Shaping a minibinder against a flavin reductase-like protein

The starting design is a helical, 79-residue minibinder that lays three helices and a loop against its target, a flavin reductase like domain-containing protein from Streptomycetaceae. All structures and outcomes here come from computation, not experiment.

Target: MSWAPPVGAFVEPQLFRHILGHVPSPVTVVTAATATGPAGLVVGSFVSVSLEPPLVGIFIDEKSVSWPPMSEAGSFTVNILAHDQQELCARFAKSGAPGDTASKFAGLTWWESPHGNPVLPGTTAWLDCLVRQVQRLGDHFFAVAEVVGLGVDAARPPLVFHRGALHTVAPSDG

Starting design: MSEKIKKRKLLIKFKKLFQEEDVEGMIELVKKNPDLLPEAKKHYENVYKHMKKGLYAEYAKKKYLKVVEEFSKYVKEVE

Predicted structure:
């Protein structure tokens, strides 16, 4: 294990990205009904923000072509991918053409959340959300949203992103 | 702007008014855009369906039952 630079040293961007890859993150697909049809994108930066009111947050790359129509719609569903859903992750991680949000849904089965957003089957959990605030933070947007519907299938372990690869979790021995 | 995109934008506007509990705005939007009525019905009927049971049910009842009841009176009047 290499020694990290002293505090206050220059932070090289590639090293920064490498170190952050050691933080395990969830794999979510954020989906919405938009003016151009259903839209979705992969989000790994999903956080709990508040319990009362029930708020969550997502970070979106400012260059995302999928986010603008979802932002205009003002609501989305967060789909927490399960351990066996690597193909859903790959499907929604592709870059699409601006204005063509629906092609990622071709041949896919999904159902409607209470507020009409796509819910992907087989996930560990889903959260139906109303956007409350969006702000720019560096090269990302941070969207804070109020959770207004949710569901869970506790029998399905989550998909996890760590060090550039997809993994699952196993129960501890016991 | 295509006619399909225009209809979806109107539905999004309806959903935002619903979420704001602005029944007068919802009615005005549908009066100006009668073709929106079938999708507007689908939206409040779907929310109403989720009021019956599940993790969402108590929140939906508390927040949206009055909106659903008031707007449904308008829908019955014009159908």
């Amino acid at each position: 294990m290499s020694w990290a630079p002293p505090v206050g040293a220059f932070v090289e961007p590639q090293l920064f990205r490498h170190i952050l890859g050691h933080v395990p993150s969830p794999v979510t697909v954020v989906t919405a009904a938009t003016a151009t049809g259903p839209a979705g994108l992969v989000v790994g930066s999903f956080v709990s923000v508040s319990l009362e009111p029930p708020l969550v947050g997502i970070f979106i790359d400012e260059k995302s072509v999928s986010w603008p129509p979802m932002s205009e719609a003002g609501s989305f569903t967060v789909n927490i991918l399960a351990h066996d859903q690597q193909e859903l992750c790959a499907r929604f991680a592709k870059s699409g053409a601006p204005g063509d949000t629906a092609s990622k849904f071709a041949g896919l089965t999904w159902w409607e959340s209470p507020h009409g957003n796509p819910v992907l089957p087989g996930t560990t959990a889903w959260l139906d959300c109303l956007v409350r605030q969006v702000q720019r933070l560096g090269d990302h947007f941070f969207a804070v949203a109020e959770v207004v519907g949710l569901g869970v299938d506790a029998a399905r372990p989550p998909l996890v992103f760590h060090r550039g690869a997809l993994h699952t979790v196993a129960p501890s021995d016991g | 702007m295509s006619e399909k995109i225009k209809k979806r934008k109107l539905l999004i506007k309806f959903k935002k008014l619903f979420q704001e509990e602005d029944v007068e705005g919802m009615i005005e939007l549908v009066k100006k855009n009668p073709d929106l009525l079938p999708e507007a019905k689908k939206h409040y009927e779907n929310v109403y369906k989720h009021m019956k049971k599940g993790l969402y049910a108590e929140y939906a009842k508390k927040k949206y039952l009055k909106v659903v009841e008031e707007f449904s009176k308008y829908v019955k009047e014009v159908e």

The binder's helix 1 rests Arg8, Lys9 and Ile12 on the target loop around Ala35. Helix 3 meets target Pro114 and His115, while the following loop and helix 4 lie along the target strand bearing Val148. Each round alters the parent, meaning the best design so far.

If Arg8Ala goes into the binder, is the complex more or less stable? Prediction: less stable. In helix 1, arginine lies against target Ala35 and Gly37, whereas alanine reaches only Ala35. The longer side chain probably helps by covering more of this loop.

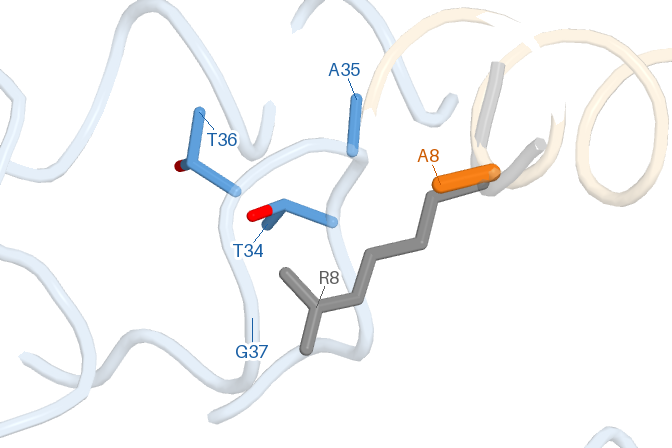
Arg8Ala beside target Ala35 and Gly37, with the old side chain gray, the new one orange and target residues blue. In every panel, a dashed line is a polar contact in that particular model; a bond that most other predictions lack is treated as absent in the text.

How would you characterise the effect of Gln19Glu? Prediction: neutral, with binding much the same. This helix 1 residue keeps touching target Leu130 and adds a hydrogen bond to target His115, while binder Lys63 gains a salt bridge to target Glu146. The extra contacts bring no evident benefit, and the parent stays.

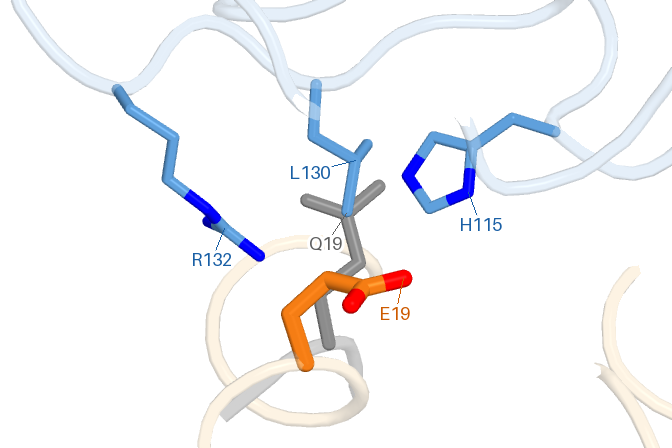
Gln19Glu with target His115, Leu130 and Arg132.

Might the Ile12Trp variant bind more poorly? Prediction: yes, far more poorly. Isoleucine nestles among target Thr34, Ala35 and Ala73, but with tryptophan the binder cannot be placed reliably. The double ring is probably too bulky for that space.

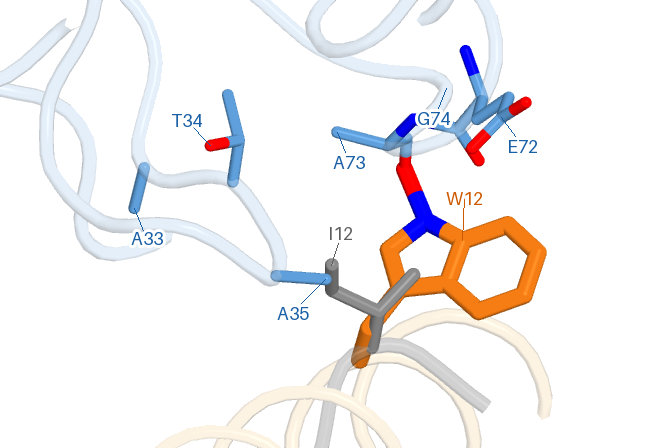
Ile12Trp with target Thr34, Ala35 and Ala73.

Where should Ala57Leu rank against the parent? Prediction: above it. Alanine in this binder loop makes no lasting contact. Leucine reaches target Pro54, Val147, Val148 and Leu150, and its backbone hydrogen-bonds to that of Val148. It seems to anchor the loop in a hydrophobic patch, and the change is carried forward.

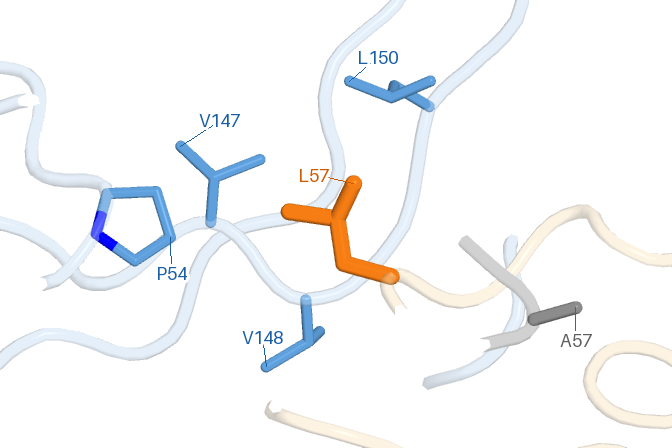
Ala57Leu with target Pro54, Val147, Val148 and Leu150, the old binder laid onto the new pose.

What is the net effect of Ala60Val? Prediction: a loss in binding. Either residue touches target Val148 from helix 4, but with valine, binder Leu57 loses target Val147 and the contacts around target His115 rearrange. The branched side chain may nudge its neighbours out of place.

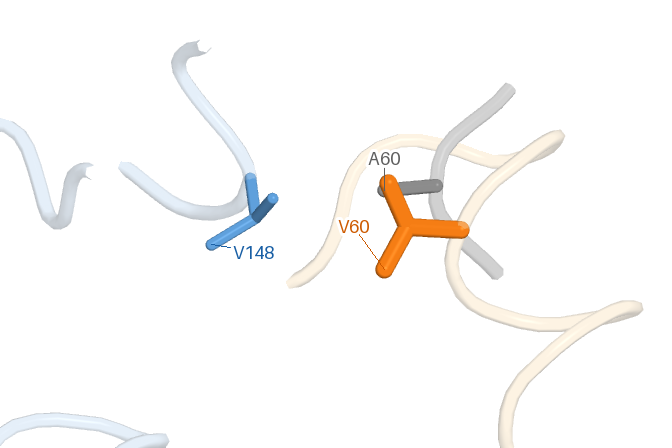
Ala60Val with target Val148.

Can you tell how binding shifts, if at all, with Lys15Phe? Prediction: sharply downward. Lysine in helix 1 hydrogen-bonds to the backbone of target His115, a residue that phenylalanine only grazes. Binder Asn46 and Tyr56 also lose hydrogen bonds to that target loop, suggesting that lysine supports a wider polar network.

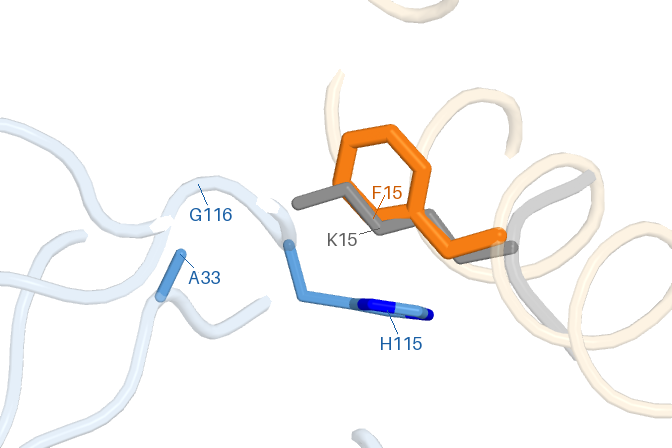
Lys15Phe with target His115 and Gly116.

Would Asn46Pro make the complex more or less stable? Prediction: much less stable. Asparagine hydrogen-bonds to the backbone of target Ser113 and Pro114, while proline merely brushes Pro114. Proline cannot donate those bonds and may also distort helix 3.

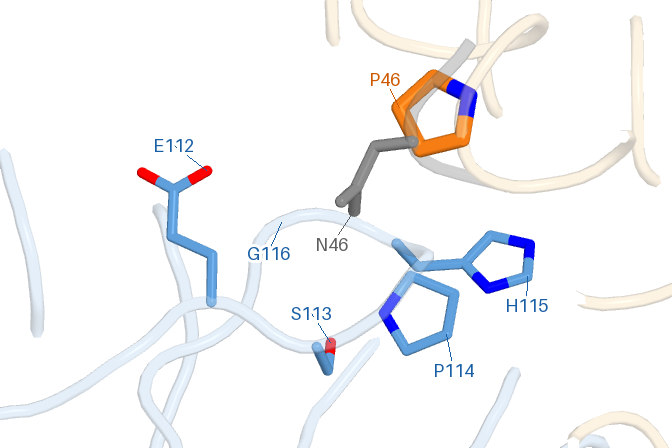
Asn46Pro with target Ser113 and Pro114.

What do Ile5Glu, His43Glu and Leu57Ala together do to binding? Prediction: it suffers badly. Binder position 5 remains peripheral, Glu43 largely lets go of target His115, and Ala57 keeps only target Val148. Undoing the helpful leucine probably contributes, though the shares cannot be separated.

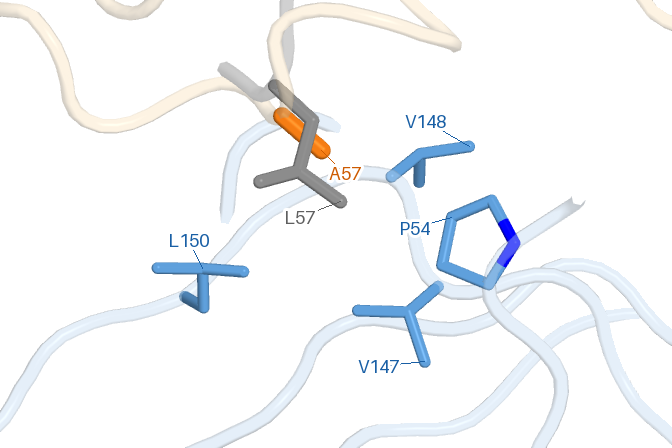
Leu57Ala with target Pro54, Val147, Val148 and Leu150.

Should we expect poorer binding from Gln19Ile? Prediction: no, it should bind better. Both residues lean on target Leu130, so the contacts alone do not explain the gain, although isoleucine may suit that nonpolar neighbour. This variant becomes the parent.

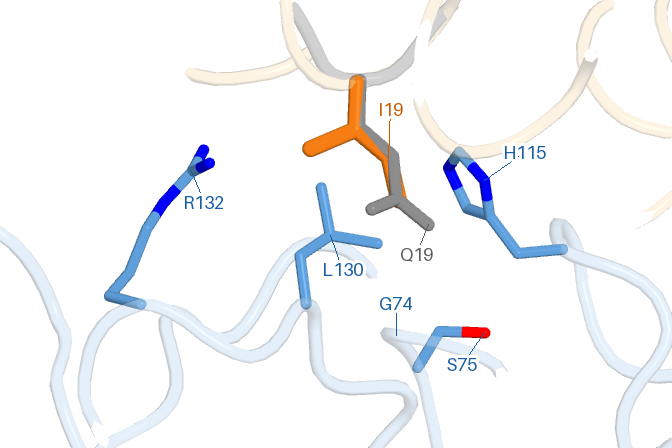
Gln19Ile with target His115 and Leu130.

How does a variant with Ile5Leu, Lys16Glu and Tyr59Gln rank? Prediction: far below the parent. In the parent, Ile5 hardly reaches the target, Lys16 hydrogen-bonds to the backbone of target Glu72, and Tyr59 in helix 4 engages target Pro54, Glu146 and Val147. The variant finds no dependable placement, and no single change can be blamed.

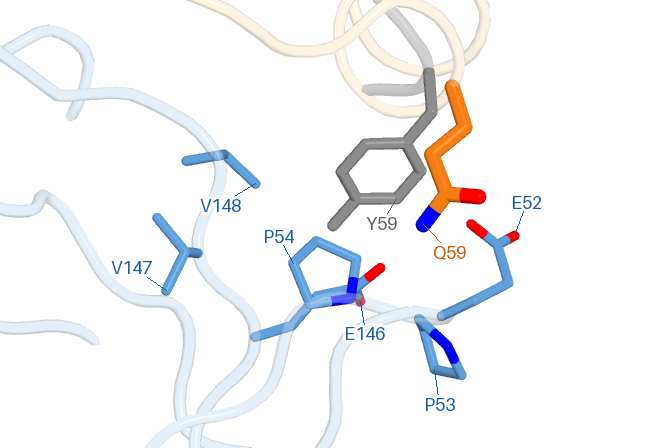
Tyr59Gln with target Pro54, Glu146 and Val147, the variant laid onto the earlier design's pose.

What is the net result of Ile19Leu, Lys42Met and Tyr56Phe? Prediction: a large loss in binding. Leu19 still meets target Leu130, and binder position 42 has little contact to lose. In the binder loop, Phe56 keeps target Pro114 but loses target Val148 and the hydrogen bond to His115. The missing hydroxyl is a plausible cause, but it is not tested alone.

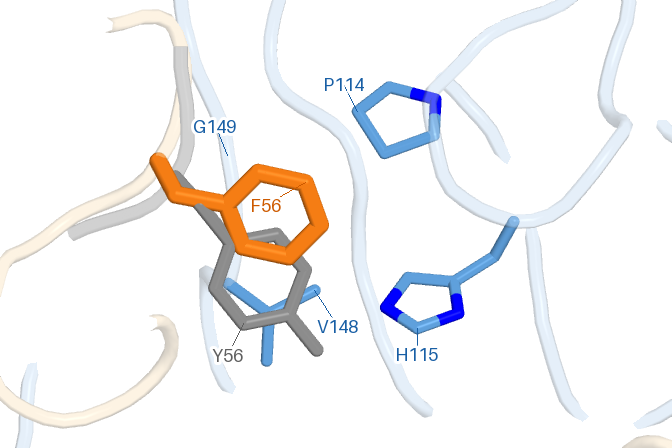
Tyr56Phe with target Pro114, His115 and Val148.

Which way, if any, does binding move with Ile5Val, His50Met and Tyr64Gln? Prediction: steeply downward. Val5 settles against target Ala35, but Met50 in helix 3 retains only target Pro114, giving up Glu112 and Ser113. In helix 4, Gln64 trades target Leu130 and Arg132 for a hydrogen bond to His115. Losing either ring could matter.

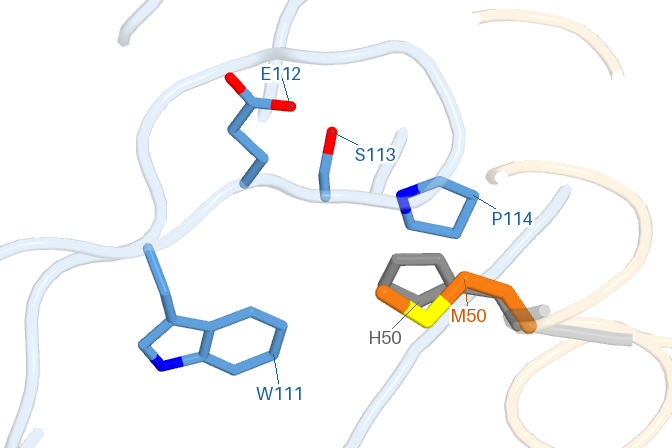
His50Met with target Glu112, Ser113 and Pro114.

With Ile19Arg, His43Phe and His50Phe, is the complex more or less stable? Prediction: more stable. Arg19 keeps target Leu130, adds Gly74 and hydrogen-bonds to the backbone of Ala73. Phe43 stays on target His115, and Phe50 exchanges a hydrogen bond to target Glu112 for contact with Trp111. Longer reach and aromatic packing may both help, and all three changes pass into the parent.

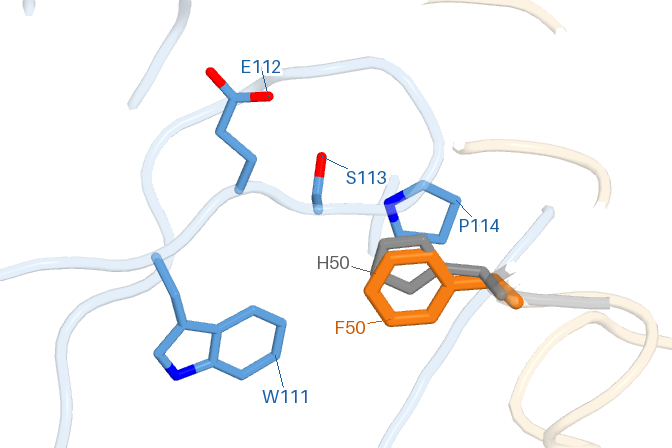
His50Phe with target Trp111, Ser113 and Pro114.

Might Arg8Met, Phe43Lys and Val47Thr weaken binding? Prediction: yes, greatly. Met8 still touches target Ala35 but lacks arginine's hydrogen bond to its backbone. Lys43 only skims target His115, and binder position 47 stays marginal in helix 3. Binder Arg19 also loses its bond to target Ala73, so several losses may add up.

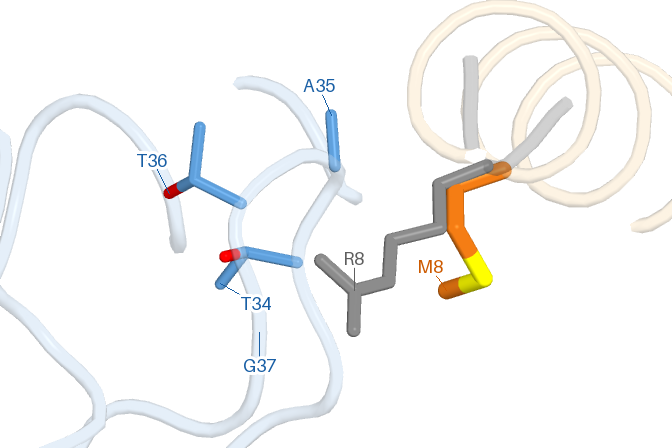
Arg8Met with target Ala35 and Gly37.

Where does Lys63Arg stand against the parent? Prediction: about level. Either helix 4 residue forms a salt bridge with target Glu146 while sitting near the like charge of target Arg132. The two appear interchangeable, and the parent keeps lysine.

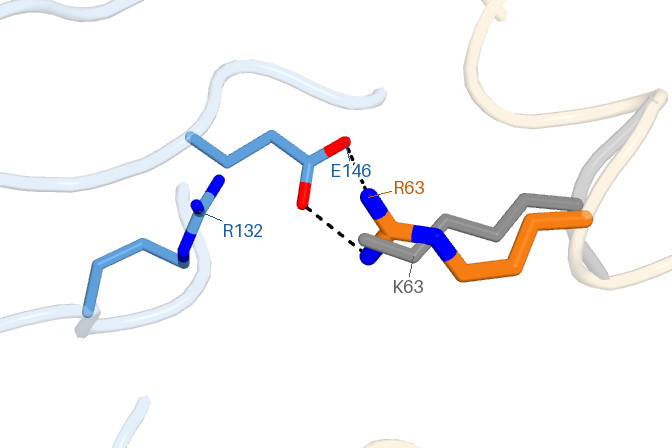
Lys63Arg with target Arg132 and Glu146.

The best design overall carries Gln19Arg, His43Phe, His50Phe and Ala57Leu. It is predicted to bind far better than the starting design, with a confidently modelled interface.

Final design: MSEKIKKRKLLIKFKKLFREEDVEGMIELVKKNPDLLPEAKKFYENVYKFMKKGLYLEYAKKKYLKVVEEFSKYVKEVE

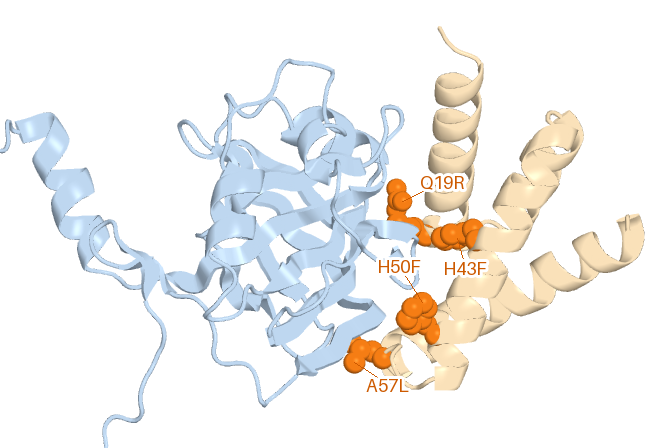
The final complex, with the target pale blue, the binder pale orange and side chains that differ from the start as orange spheres.

So what does this target want from a binder? Along the target strand from Val147 to Leu150, the predictions favour backbone pairing with a binder loop, a hydrophobic leucine at 57 and a small residue at 60. Around target Trp111 to His115, they favour hydrogen-bond donors at binder positions 15, 46 and probably 56, with phenylalanines at 43 and 50, though those are supported only in combination.

On helix 1, they favour a long arginine at 8, a moderately sized hydrophobic residue at 12, and isoleucine or, alongside those phenylalanines, arginine at 19. Lysine and arginine serve about equally at binder position 63. They argue against extra bulk at 12 or 60, proline at 46, and giving up the hydrogen bonds to the backbone of target Ser113 to His115.